A protein surface that mixes oily side chains with charged ones poses a double problem: a binder must cover the hydrophobic groups while leaving each charge either a partner or access to water. The largely helical site considered here, on the bacterial ribonuclease VapC, is such a surface, and the binder is a nanobody (VHH). All structures are computed, and every effect on binding is estimated from those models rather than measured.

Target sequence: MILDTSALIAILKGEPDAKRFTDAIEAASIRRLSAATYLEVAIVADRNGNPLIALRLDEMLREAAVTIEPVTPEQARIARQAYRDFGKGSGHPARLNFGDCFGYALARATGEPLLFKGDDFSHTDLTPAISGSGRGSGEP

Starting nanobody: QLQLVESGGGLVQAGGSLRLSCTASGSTYSMGWFRQGPGKEREFVAYISRSGDSTYYADSVKGRFTISRDNAKNTLYLQMNSLKSEDTAVYYCAALPEEQNFLVVWGKGTRVTVSS

Folding the sequences together gives this model.
């Protein structure tokens, strides 16, 4: 299972769907995080301005035994193609940003499902780690 | 909702020691101490992980202050040694609730005054 920034931020912020994401992480046999995605999440957590939130990120990843994976040249080539096909300005409804492409590349390279929140990745060829990703937020 | 109650503040002479406590009404992840001196903004003092295995201190208190926790009692401690006049502040307990890890809950604070 590959973890996206959107899922980790939902957990850190205690969003309504946080329990769905923590349950999926607990049920997985292996949890992987791109080193680039780790930096993206860390920047968001650090900008929160509360030192407890910033320190909690590293503790959460350790407690869940998340493996931080290096970004390889092969992943960089996959990420480049993903931005061309699904990136902002491509005209594609996925509208992936720079950071999203690293989670995409790791999921493609491993063949593992991606854990995410929101609609962007639902328009890609990736397998969602949970059903209804992008639908569980905000609907009565 | 999670509530935090600090105790153990008071008046102490410079070079003295004081132990602060903070009792939580329920389970928490990470916890920490913050302080606000007269005319200053609230500043970080110390942090402890849920397990107690990871701790961090502000440079101004390293070697003098020790953070610890007793999860069976839902209680956080701050042992303050070699106190200085610049340690005079209101000390606040802070915690991440087990159910919501991003929203910090604050105590009402306990006053520490260090006399010369």
């Amino acid at each position: 299972m590959i973890l996206d920034t959107s899922a980790l931020i939902a957990i850190l912020k205690g969003e309504p769907d946080a329990k769905r994401f923590t349950d999926a992480i607990e049920a997985a046999s292996i949890r992987r995080l791109s080193a680039a995605t780790y930096l993206e999440v860390a920047i968001v957590a650090d900008r929160n301005g509360n030192p407890l939130i910033a320190l909690r990120l590293d503790e959460m990843l350790r407690e869940a035994a998340v493996t931080i994976e290096p970004v390889t040249p092969e992943q960089a080539r996959i990420a480049r193609q993903a931005y061309r096909d699904f990136g902002k300005g491509s005209g594609h409804p996925a509208r992936l940003n720079f950071g999203d492409c690293f989670g995409y590349a790791l999921a493609r390279a491993t063949g593992e499902p991606l854990l995410f929140k929101g609609d962007d990745f639902s328009h890609t060829d990736l397998t969602p780690a949970i059903s209804g990703s992008g639908r569980g937020s905000g609907e009565p | 909702q999670l509530q935090l109650v600090e105790s153990g503040g008071g008046l102490v002479q410079a070079g003295g020691s004081l132990r602060l406590s903070c009792t939580a009404s329920g389970s928490t992840y990470s916890m920490g101490w913050f302080r606000q001196g007269p005319g200053k903004e609230r500043e970080f003092v110390a942090y402890i992980s849920r397990s107690g295995d990871s701790t961090y201190y502000a440079d101004s208190v390293k070697g003098r202050f020790t953070i610890s926790r007793d999860n069976a009692k839902n209680t956080l401690y701050l042992q303050m040694n070699s106190l200085k006049s610049e340690d005079t502040a209101v000390y606040y307990c802070a915690a991440l609730p087990e159910e919501q890890n991003f929203l910090v809950v604050w105590g009402k604070g306990t006053r520490v005054t260090v006399s010369s």

Residues are numbered sequentially along each chain, not by an antibody scheme. Each trial is compared with the current lead, which at first is the starting nanobody.

What happens when S49Y puts a tyrosine in place of a small serine?

Prediction: Binding is reduced in the model. Binder Ser49 rests against the target's Glu59, whereas the tyrosine variant cannot be placed on the target with confidence. The ring may need more room than this spot offers. Ser49 stays.

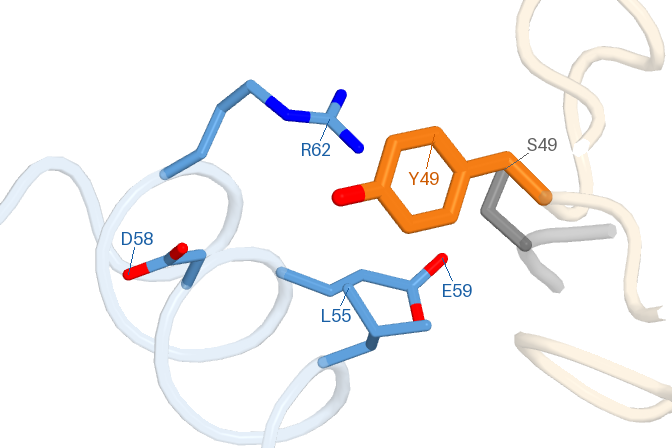
S49Y is shown with target Leu55, Asp58, Glu59 and Arg62, the old side chain in gray, the new one in orange and the target residues in blue. These views use one predicted model apiece and draw its polar contacts as dashes; the text counts only contacts that most of the models share.

How does Y29Q, which trades an aromatic ring for a flexible amide, affect the complex?

Prediction: Computed binding is essentially unchanged. Binder Tyr29 lies against target Arg56. The glutamine has no reliable modelled position, so its contacts are unknown, but the result suggests that the ring is dispensable. The current lead stands.

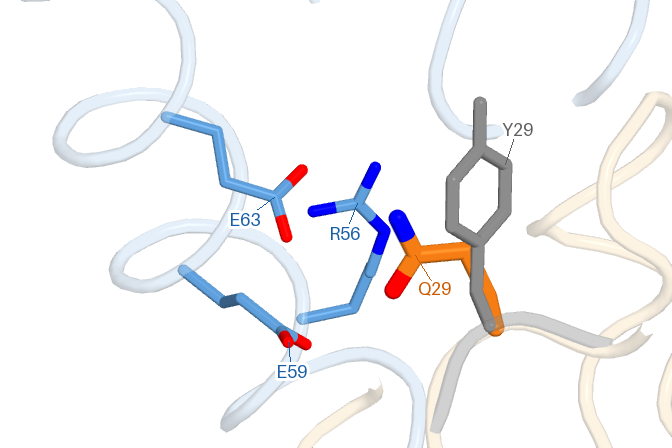
Y29Q is laid onto the earlier design's pose, beside target Arg56, Glu59 and Glu63.

What does a long, positively charged side chain do in S49R?

Prediction: The change lowers predicted affinity and is dropped. Since binder Ser49 touches target Glu59, an arginine could in principle form a salt bridge, but no dependable arrangement emerges. Tyrosine and arginine differ in chemistry yet both do worse, which points to size as a possible cause.

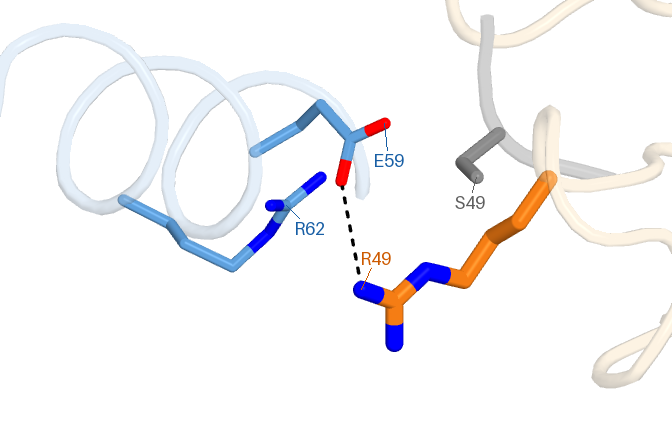
S49R appears with target Glu59 and Arg62.

How does the nanobody respond to proline in Y29P?

Prediction: Modelled binding is reduced. Binder Tyr29 leans on target Arg56, and the model cannot say with confidence where proline would sit. Glutamine is tolerated here, so losing the ring is an unlikely explanation; proline's restricted backbone and missing amide hydrogen are more plausible. The change is set aside.

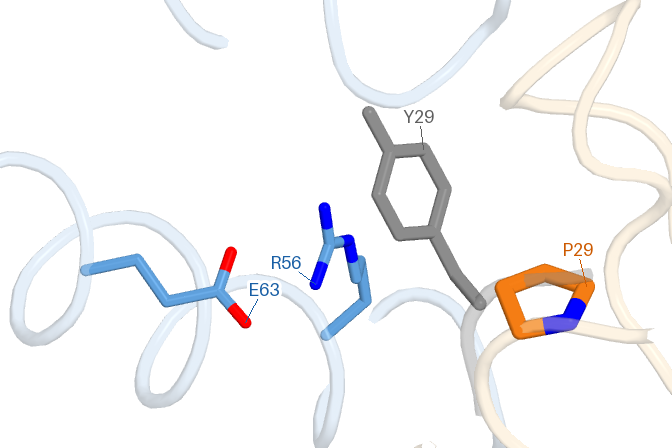
Y29P is drawn near target Arg56 and Glu63.

What follows when A94F enlarges a methyl side chain into an aromatic one?

Prediction: Expected affinity is lower, so alanine remains. Binder Ala94 only grazes target Leu52. A phenylalanine might seem a natural partner for leucine, but the variant yields no trustworthy bound structure. The ring may crowd the interface or the nanobody's own framework.

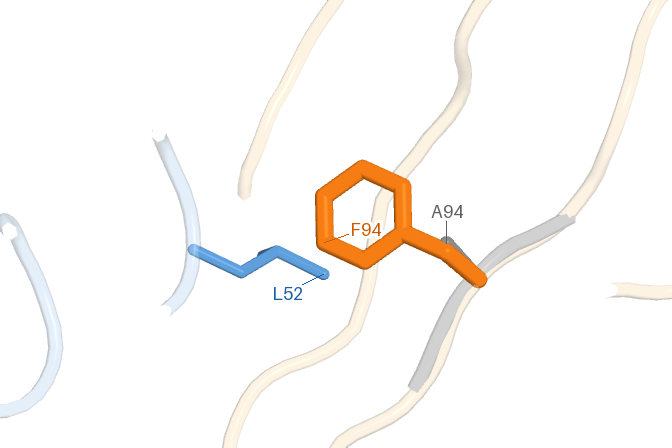
A94F is overlaid on the earlier design's pose, next to target Leu52.

What is the effect of V104Y, from a compact branched residue to a phenol?

Prediction: Predicted binding is reduced. Binder Val104 fits against target Asn50 and Leu52, while the placement of tyrosine is uncertain. One reading is that the space suits valine's short shape. The starting nanobody is still the current lead.

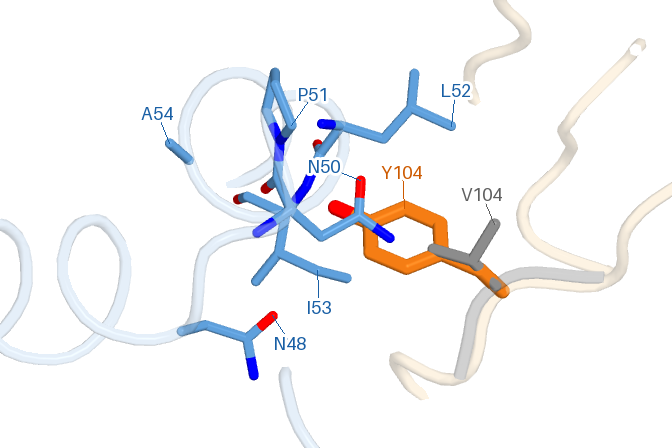
V104Y is laid onto the earlier design's pose among target residues including Asn50, Pro51, Leu52 and Ile53.

What happens when G32I adds a side chain where there is none?

Prediction: Computed affinity is lower, and glycine is retained. Binder Gly32 is at the edge of contact with target Leu52, and the isoleucine variant has no well-defined fit. Glycine may leave space for that leucine, or suit the local fold in a way a branched residue cannot.

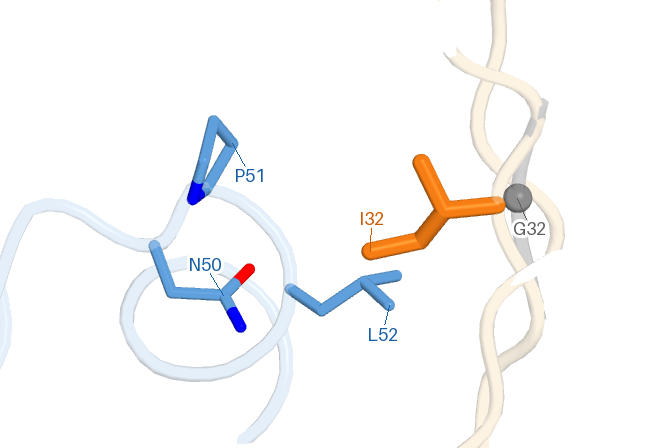
G32I is superimposed on the earlier design's pose, with target Asn50, Pro51 and Leu52.

How does F102M, which exchanges a rigid ring for a flexible thioether, fare?

Prediction: Predicted binding is improved. Binder Phe102 contacts target Leu12, Lys13, Asn48 and Ile53. Met102 keeps the packing against Leu12, Lys13 and Ile53 and makes a backbone hydrogen bond to Asn48. Elsewhere, binder Asn101 gains a backbone-to-backbone hydrogen bond with target Leu12, while target Glu59 loses its hydrogen bond to binder Tyr47 and gains one to binder Ser54.

Methionine is hydrophobic but pliable, which may let the loop settle where its backbone can pair with the target. The F102M variant becomes the current lead.

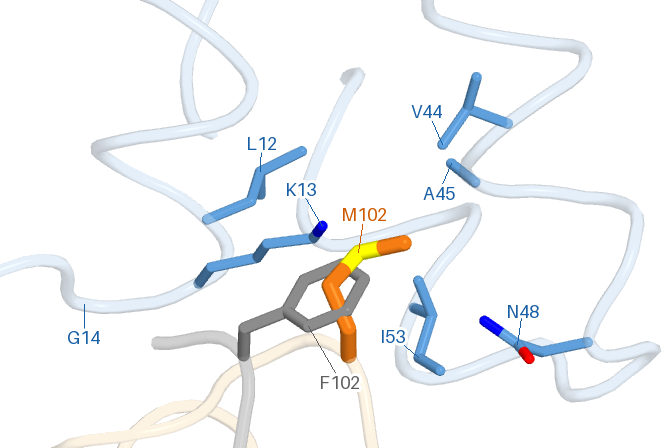
F102M is shown among target residues including Leu12, Lys13, Val44, Asn48 and Ile53.

What does a negative charge do in Y29D?

Prediction: Modelled affinity is higher. Binder Tyr29 simply rests against target Arg56; Asp29 preserves that contact and adds a salt bridge. Neutral glutamine makes no difference here and proline does worse, albeit in the earlier design, so pairing a carboxylate with arginine's positive charge is the likely benefit. Y29D is carried forward with F102M.

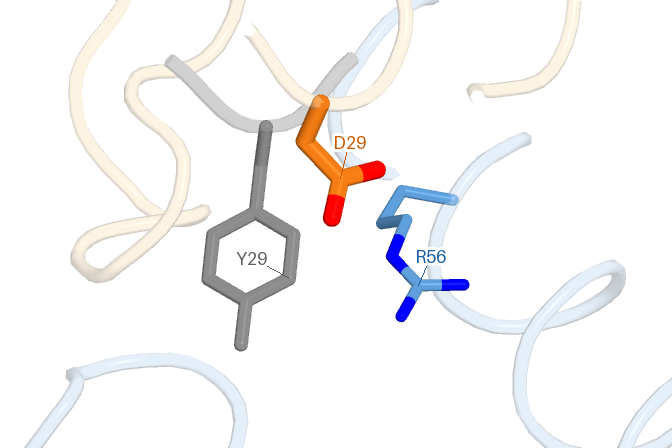
Y29D appears beside target Arg56.

How much does V104L, an addition of just one carbon, matter?

Prediction: Predicted binding is greatly reduced. In the current lead, binder Val104 sits against target Asn50 and Ile53, but with leucine the model finds no convincing placement. Both leucine and tyrosine reach farther than valine and lack its branch next to the backbone, so shape appears to count for more than hydrophobicity alone. Valine stays.

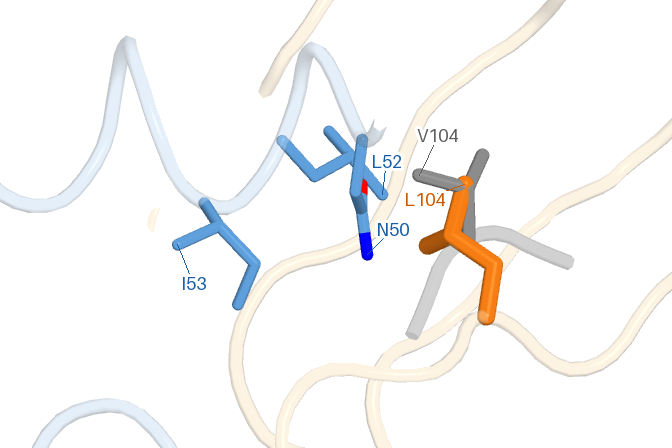
V104L is drawn with target Asn50, Leu52 and Ile53.

What comes of N101Y, replacing a small amide with a large aromatic group?

Prediction: Expected affinity is about the same. Binder Asn101 touches target Leu12 and Arg56, hydrogen-bonds to Arg56 and pairs its backbone with that of Leu12. Tyr101 keeps the packing and the backbone bond and reaches target Ile11, but gives up the hydrogen bond to Arg56. Gain and loss may cancel, and the change is not adopted.

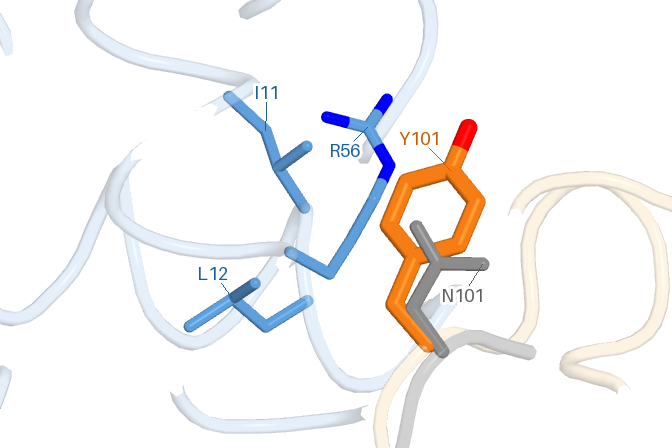
N101Y is shown with target Ile11, Leu12 and Arg56.

How does the interface respond when S30E turns a serine into glutamate?

Prediction: Computed affinity is far lower. Binder Ser30, which hydrogen-bonds to target Glu59 in the starting design, only brushes target Leu52 and Arg56 in the current lead. The glutamate cannot be located reliably. Its charge might be unwelcome so near binder Asp29 and target Glu59. Ser30 is kept.

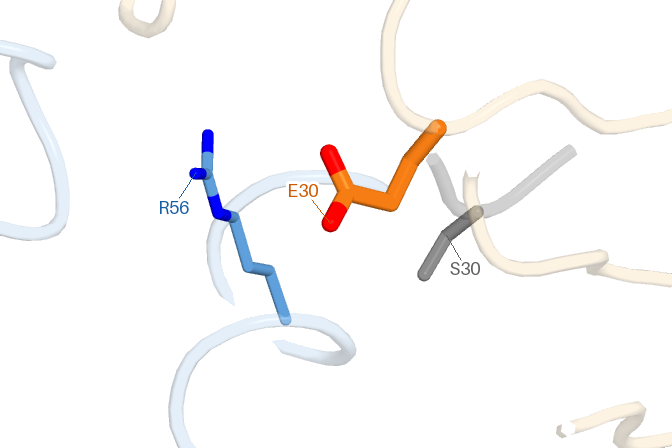
S30E appears next to target Arg56.

What does the shorter acid do at that position, in S30D?

Prediction: Modelled binding is sharply reduced. Where binder Ser30 makes only glancing contact with target Leu52 and Arg56, Asp30 forms a salt bridge with Arg56, but binder Asp29 loses its packing against that arginine. Adjacent acids may repel each other and compete for the same partner, which would fit the glutamate result too. A new salt bridge need not be a net gain, and this change is discarded.

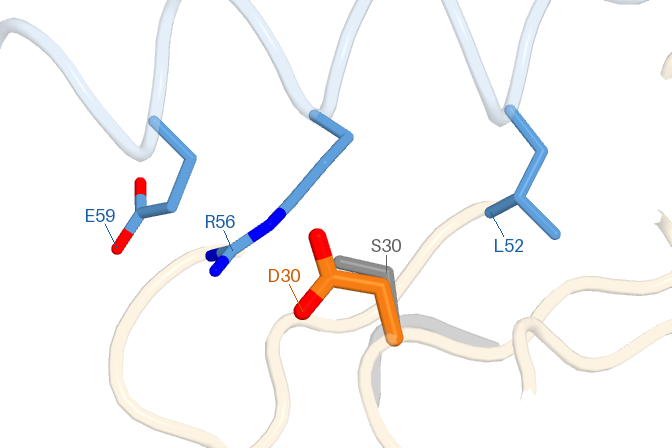
S30D is drawn with target Leu52, Arg56 and Glu59.

What happens when N101L swaps an amide for a hydrocarbon of similar size?

Prediction: Predicted affinity is higher. Like Asn101, binder Leu101 lies against target Leu12 and Arg56 and bonds to the Leu12 backbone. The hydrogen bond to Arg56 disappears, as does the contact between binder Ser49 and target Glu59, so the contacts alone do not explain the gain.

Leucine may be cheaper to remove from water than asparagine, and may fit target Leu12 and the hydrocarbon stem of Arg56 better than tyrosine does. N101L joins the current lead.

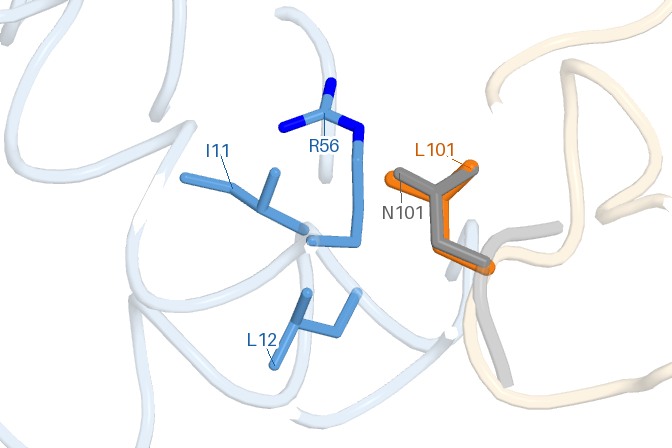
N101L is shown beside target Ile11, Leu12 and Arg56.

How does M31L, an exchange between hydrophobic residues, affect the design?

Prediction: Binding is effectively unchanged in the model. Binder Met31 scarcely reaches target Leu52, and the same holds for leucine, so neither side chain seems to contribute much directly. Methionine remains.

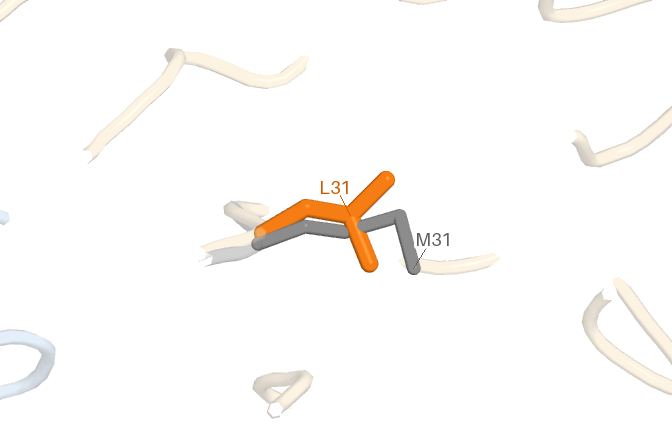
M31L is shown with no target residue close enough to be drawn.

What results when Q100D replaces a neutral amide with a shorter acid?

Prediction: Computed affinity stays about level. Binder Gln100 and its replacement both merely skim target Leu12 and Lys13. No salt bridge to the lysine appears, suggesting that a nearby opposite charge is not enough without suitable geometry. The current lead keeps glutamine.

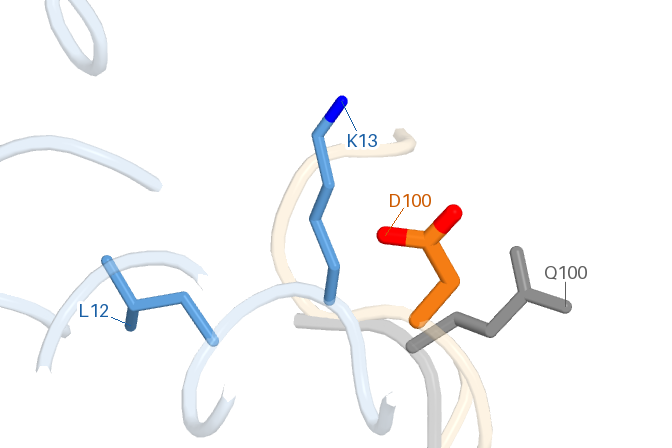
Q100D appears with target Leu12 and Lys13.

The best design overall carries Y29D, N101L and F102M. Its predicted binding is greatly improved over the start, and its interface is modelled with confidence.

Final nanobody: QLQLVESGGGLVQAGGSLRLSCTASGSTDSMGWFRQGPGKEREFVAYISRSGDSTYYADSVKGRFTISRDNAKNTLYLQMNSLKSEDTAVYYCAALPEEQLMLVVWGKGTRVTVSS

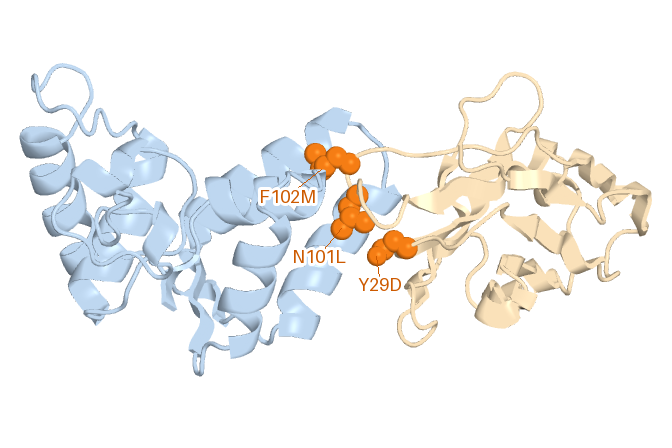
The whole final complex shows the target in pale blue and the binder in pale orange, with the side chains from Y29D, N101L and F102M as orange spheres.

The predictions favor a binder that covers the target's Pro51, Leu52, Ile53 and Leu55 with aromatic and aliphatic side chains, supplied here by binder Phe34, Phe44, Tyr47, Tyr56 and Leu96, although no trial varies these. At binder positions 101 and 102 they favor nonaromatic hydrophobic residues: Leu101 lies against target Leu12 and Arg56, Met102 meets target Leu12, Lys13, Val44 and Ile53, and in the final model both hydrogen-bond through their backbones to that of Leu12. The target's charges are met by binder Asp29, in a salt bridge with Arg56, and by binder Ser54, which ends up hydrogen-bonded to Arg62.

The predictions also favor keeping small binder residues small: glycine at 32, serine at 49, alanine at 94 and especially valine at 104. They argue against added bulk at those positions, against proline at 29, and strongly against another acid at 30 beside Asp29.